Engineer: The target is the protein component of ribonuclease P from an unclassified Candidatus Gracilibacteria bacterium.

Target sequence: MIAKKYRLSEREIKRVFREKKPFFSSMMVANVRKNNFSHARVGILLSGKNTPGSVNRNAFRRLFYKSAWKILESEYDVVVVLKKGTKLSHKNPQDLENFQQNLDFIFQKILSQ

Starting minibinder, 70 residues: SEEEEEEMREIYAENADEFDREAEEAYREILGDEDEDEDSEASEAFLEALADLFNDFLDVVYEEFRRRRQ

Predicted structure:
């Protein structure tokens, strides 16, 4: 789990959506804004439609933060949203792997811009 | 393709103001003024509402993208 300084608060998430550049993958969209810090700040929007059950949602939120190490040294604020129709279960190993692969892809695209 | 992604970004940008207004309304309804503390973690209700609004916005973007390619 990453340190609190790398996590976007509710107010900070609002700020990212005002001036953002989208990056797309098969199951998610990242909304990205350049920041003025020496490190990234990240967040993910998870709904019950994509991740039914609070235990399940918390599992994917934890996986998101664990997977975000690749972007932490950048100067980007990043908010990830799962696309409608994507349904994930933490009890399905393929869902866990696909989620990580989508994050890796999207983080690499953000870094290579 | 990168050409398709760039066109989606253009449509996204053209429609972003409406989403920004809807997101601000959702913030006020869920958070109120008490949640101005920058150290607060995002609540589940806030995250779920914003995700739903963003996906409605994406539906508009994808529908316009498909319309342009007919």
């Amino acid at each position: 789990m990453i340190a609190k300084k790398y996590r976007l608060s509710e107010r900070e998430i609002k700020r990212v959506f005002r001036e953002k550049k989208p990056f797309f993958s098969s199951m998610m969209v990242a909304n990205v804004r350049k920041n003025n810090f020496s490190h990234a700040r990240v967040g993910i929007l998870l709904s019950g439609k994509n991740t039914p059950g609070s235990v399940n949602r918390n599992a994917f939120r934890r996986l998101f933060y664990k997977s975000a190490w690749k972007i932490l040294e950048s100067e980007y604020d990043v908010v990830v949203v799962l696309k409608k129709g994507t349904k994930l279960s933490h009890k399905n190993p393929q869902d866990l792997e696909n989620f990580q692969q989508n994050l890796d892809f999207i983080f690499q695209k953000i870094l290579s811009q | 393709s990168e050409e398709e992604e760039e066109e989606m970004r253009e449509i996204y940008a053209e429609n972003a103001d409406e989403f920004d207004r809807e997101a601000e309304e959702a913030y006020r309804e869920i958070l109120g003024d008490e949640d101005e503390d920058e150290d607060s973690e995002a609540s589940e209700a806030f995250l779920e509402a914003l995700a739903d609004l963003f996906n409605d916005f994406l539906d508009v973007v994808y529908e316009e993208f498909r319309r342009r390619r007919q």

How does the binder sit?

Analyst: Every structure and outcome here is computed, with no experimental confirmation. The binder lays two helices, joined by an acidic loop, across a largely basic surface. Its Phe19, Leu50 and Phe54 gather around target Phe17, with helix 2 also covering target Val29, Leu45 and Val81. Acidic binder residues pair with the surrounding lysines and arginines.

Engineer: What does Leu47His do in helix 2?

Analyst: It is predicted to bind far better and becomes the current lead. Both side chains rest against target Leu45, so that contact doesn't explain the gain. Elsewhere, binder Asp17 and Glu24 gain salt bridges to target Lys20 and Lys14 respectively, suggesting that helix 1 settles differently.

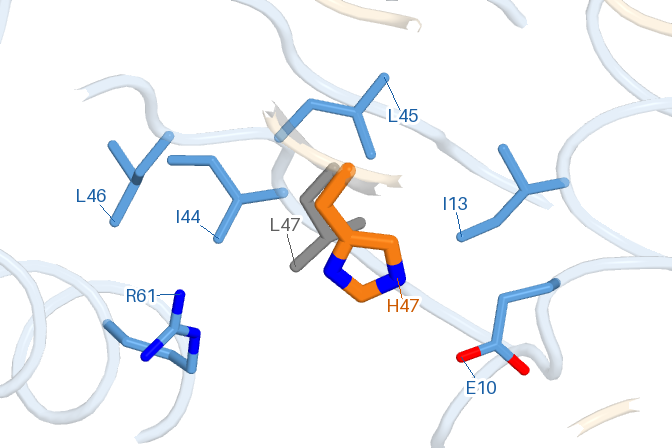
Leu47His, with the old side chain gray, the new one orange, and target residues including Glu10, Ile13 and Leu45 blue. Each close-up shows one of several predicted models, with close polar atoms joined by dashes; the discussion ignores those that don't recur across predictions.

Engineer: And Leu31Arg, in helix 1?

Analyst: The modelled interaction gets weaker. Arginine keeps leucine's contact with target Glu10 and adds a salt bridge to it. That pairing may not repay the cost of restraining a long, charged side chain near a basic surface.

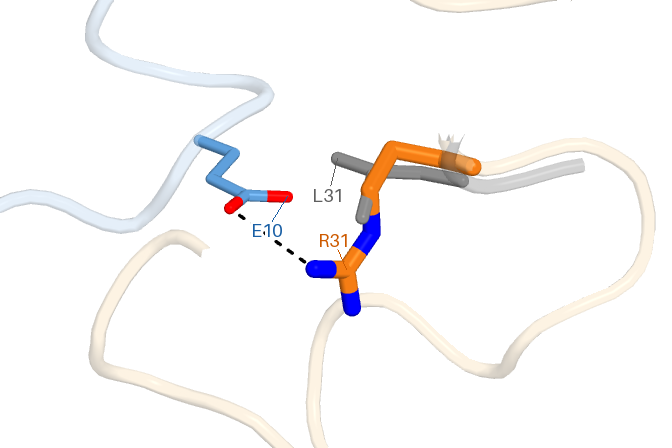
Leu31Arg beside target Glu10.

Engineer: What about Glu38Ser, in the loop?

Analyst: Predicted binding is about the same, so Glu38 stays. In the current lead, the glutamate has no lasting partner on the target, and serine only grazes target Glu10, so little seems to be at stake.

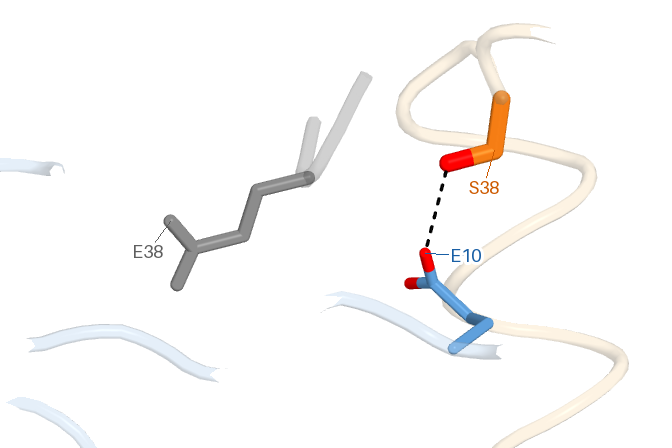
Glu38Ser near target Glu10, with the old binder overlaid on the new pose.

Engineer: How does Phe46Ile fare in helix 2?

Analyst: It roughly ties with the current lead in silico and isn't kept. Phenylalanine lies against target Glu10 and Lys14, while isoleucine reaches only Glu10. The aromatic ring appears dispensable here.

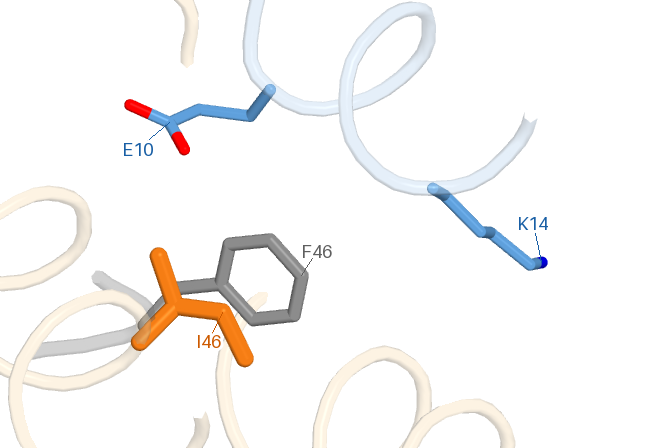
Phe46Ile with target Glu10 and Lys14.

Engineer: And Tyr62Trp, farther along that helix?

Analyst: The modelled interaction is essentially unchanged, and tyrosine stays. It only brushes target Phe24, Val29 and Lys83, and the larger tryptophan finds no consistent contact, which suggests a peripheral position.

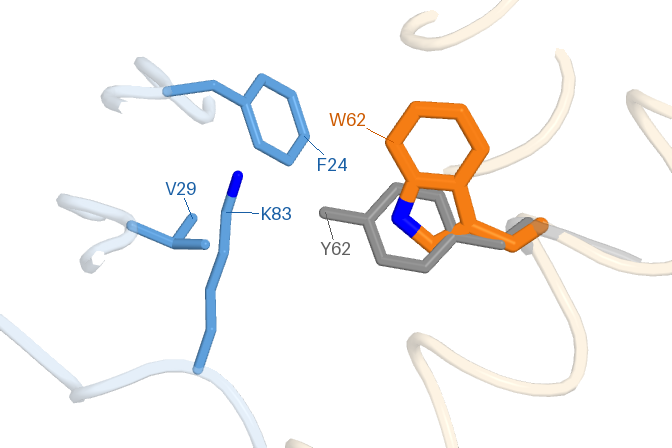
Tyr62Trp with target Phe24, Val29 and Lys83.

Engineer: What happens with Asn55Met, also in helix 2?

Analyst: This variant is predicted to bind worse. Asparagine hydrogen-bonds to the backbone of target Leu82 and Lys84. Methionine still touches target Lys83 and Lys84 and also reaches Lys49 and Asn50, but the extra packing apparently cannot replace the amide's hydrogen bonds.

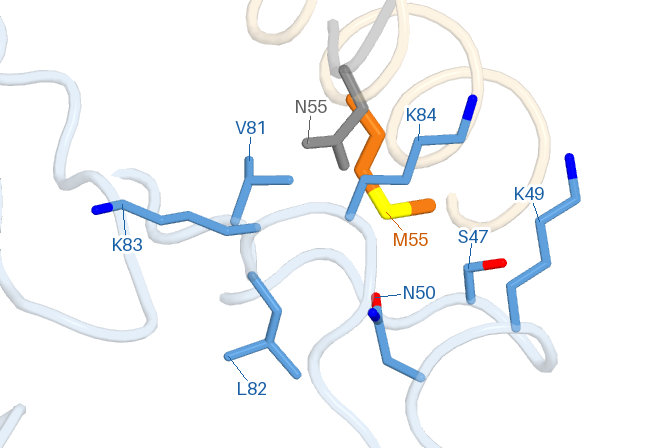
Asn55Met among target Lys49, Asn50, Leu82, Lys83 and Lys84.

Engineer: And Leu50Ala, in the same helix?

Analyst: The modelled interaction gets much weaker. Leucine sits against target Phe17 and Leu45, whereas alanine scarcely reaches Leu45. Binder Phe19 also loses its contact with target Phe17, so the shorter side chain probably loosens the surrounding hydrophobic cluster.

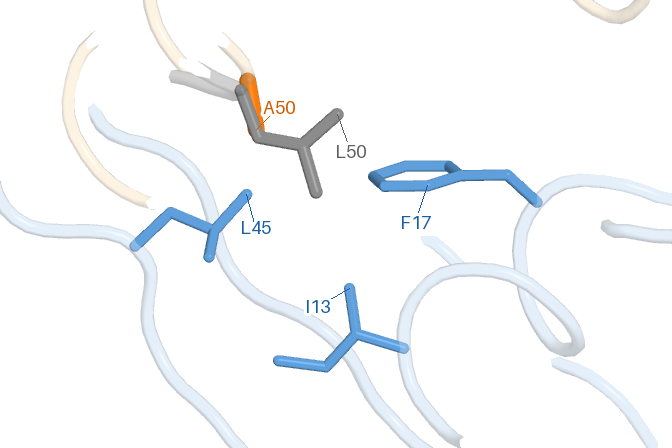
Leu50Ala with target Ile13, Phe17 and Leu45.

Engineer: What does Leu31Val do?

Analyst: It makes little difference to predicted binding, so leucine remains. Both touch target Glu10. Taken with the arginine result, this suggests that being nonpolar matters more here than exact size.

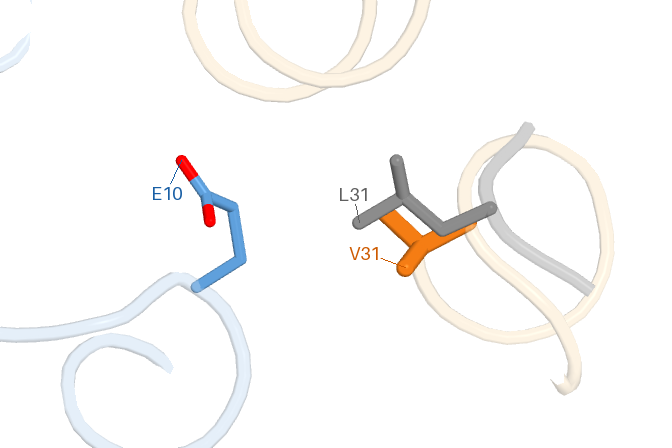
Leu31Val beside target Glu10.

Engineer: How about Glu24Pro, within helix 1?

Analyst: It underperforms by a wide margin in silico. Glutamate forms salt bridges with target Lys14 and Arg18, and proline holds on to neither. Proline also lacks the backbone NH that a helix uses for hydrogen bonding, so lost charge and distortion may both contribute.

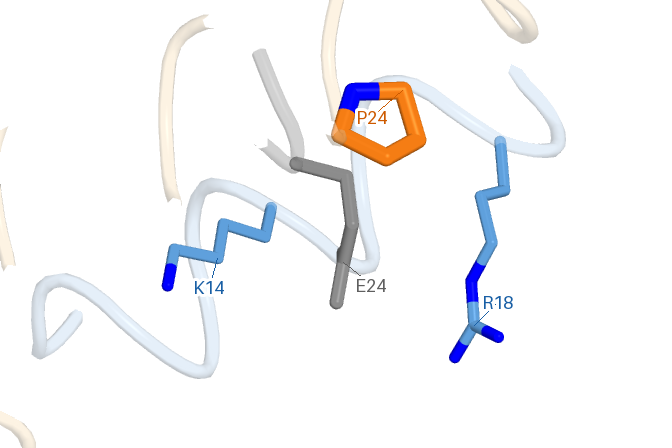
Glu24Pro with target Lys14 and Arg18.

Engineer: And Phe54Leu, in helix 2?

Analyst: Predicted binding is worse. The ring spans target Phe17, Val29, Asn31 and Val81, while leucine retains only Phe17 and Val81. This patch seems to need breadth as well as hydrophobicity.

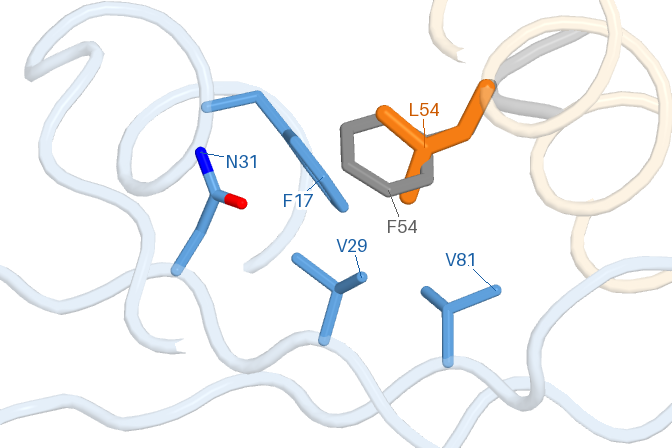
Phe54Leu with target Phe17, Val29, Asn31 and Val81.

Engineer: What about Glu34Pro, in the loop?

Analyst: The mutation weakens the modelled interaction. Glutamate has no persistent target contact and proline merely skims target Arg11, so local contacts don't explain it. Helix 1 loses salt bridges to target Arg18 and Lys20, perhaps because a stiffer loop shifts it.

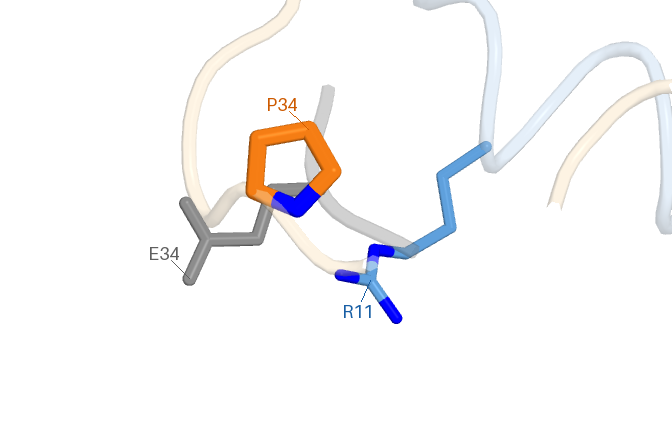
Glu34Pro near target Arg11.

Engineer: How does Phe19Lys fare in helix 1?

Analyst: It is predicted to bind far worse. Phenylalanine leans on target Phe17, while lysine finds no stable partner. The likely cost is trading part of the hydrophobic cluster for a positive charge near an already basic target.

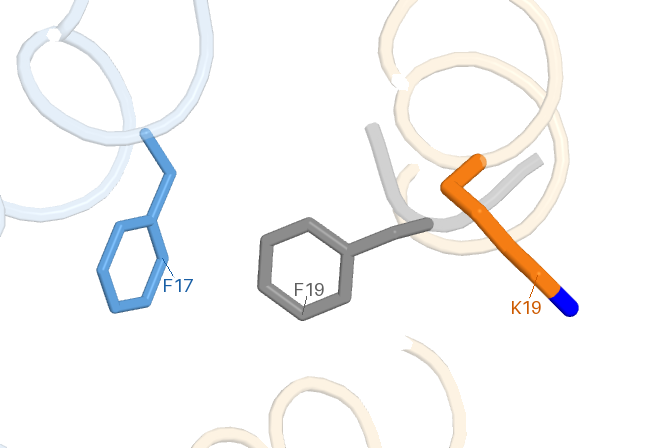
Phe19Lys with target Phe17.

Engineer: And Arg9Gln, early in helix 1?

Analyst: It outperforms the current lead in silico and is carried forward with His47. Both residues touch target Pro22 and hydrogen-bond to its backbone. Glutamine does so without a positive charge, which may suit the neighborhood of target Lys20 and Lys21. Binder Asp35 also gains a distant salt bridge to target Arg11, so the cause is uncertain.

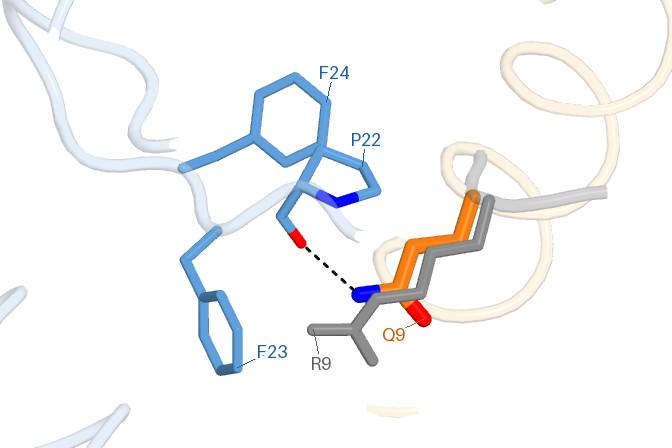
Arg9Gln with target Pro22, Phe23 and Phe24.

Engineer: What does Tyr27Phe do in that helix?

Analyst: The modelled interaction becomes weaker. Both rings lie against target Glu10, Arg11 and Lys14, so those contacts offer no explanation. Tyrosine hydrogen-bonds to target Arg11 in some other variants, hinting that its hydroxyl suits this polar spot.

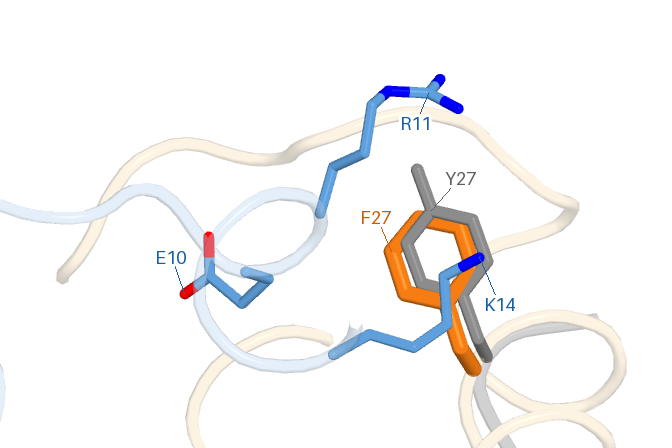
Tyr27Phe with target Glu10, Arg11 and Lys14.

Engineer: And Asp20Leu, also in helix 1?

Analyst: This variant is predicted to bind better and becomes the current lead, retaining Gln9 and His47. Aspartate touches target Arg18 and forms a salt bridge with target Lys20. Leucine gives up that bridge, keeps the Arg18 contact and reaches target Phe17, plausibly extending the hydrophobic cluster.

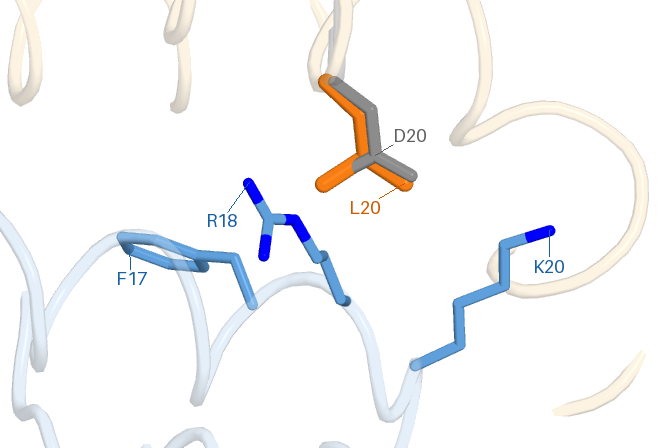
Asp20Leu with target Phe17, Arg18 and Lys20.

Engineer: What about Ala51Val, in helix 2?

Analyst: Predicted binding stays about level, so alanine remains. Valine turns faint contacts with target Leu45, Ser47 and Val81 into fuller packing. Binder Asp56 meanwhile loses its salt bridge to target Lys84, possibly offsetting any benefit.

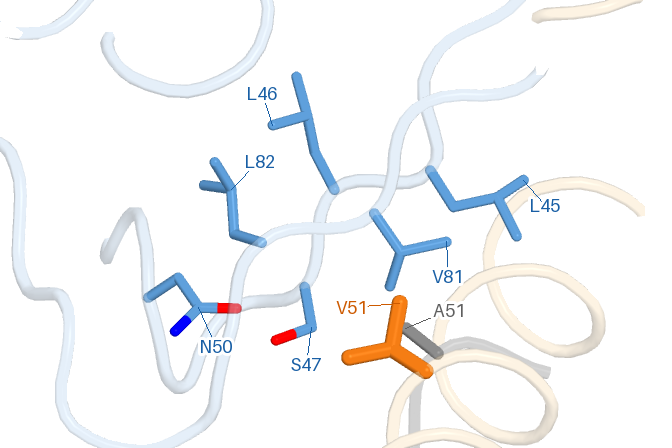
Ala51Val with target Leu45, Ser47 and Val81.

Engineer: Which design comes out best overall?

Analyst: Arg9Gln+Asp20Leu+Leu47His, which is predicted to bind far better than the starting design and has a confidently modelled interface.

Final sequence: SEEEEEEMQEIYAENADEFLREAEEAYREILGDEDEDEDSEASEAFHEALADLFNDFLDVVYEEFRRRRQ

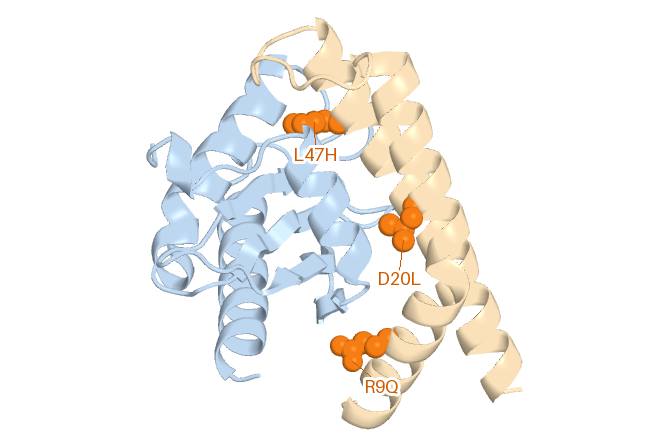
The whole final complex, with the target pale blue, the binder pale orange, and the side chains from Arg9Gln+Asp20Leu+Leu47His as orange spheres.

Engineer: So what does this target want from a binder?

Analyst: The predictions favor substantial hydrophobic side chains around target Phe17, supplied by binder Phe19, Leu20, Leu50 and the broad ring of Phe54. At binder position 47, they strongly prefer histidine to leucine, for reasons the contacts leave open.

Around that core, they favor neutral amides at binder positions 9 and 55 that hydrogen-bond to the target backbone, tyrosine at 27, and glutamate at 24 facing target Lys14 and Arg18. Binder positions 38, 46, 51 and 62 tolerate the mutations tried, and 31 accepts leucine or valine.

They disfavor shrinking binder residues 50 or 54, placing positive charge at 9, 19 or 31, and putting proline at 24 or 34. An added salt bridge or extra packing does not by itself ensure stronger predicted binding.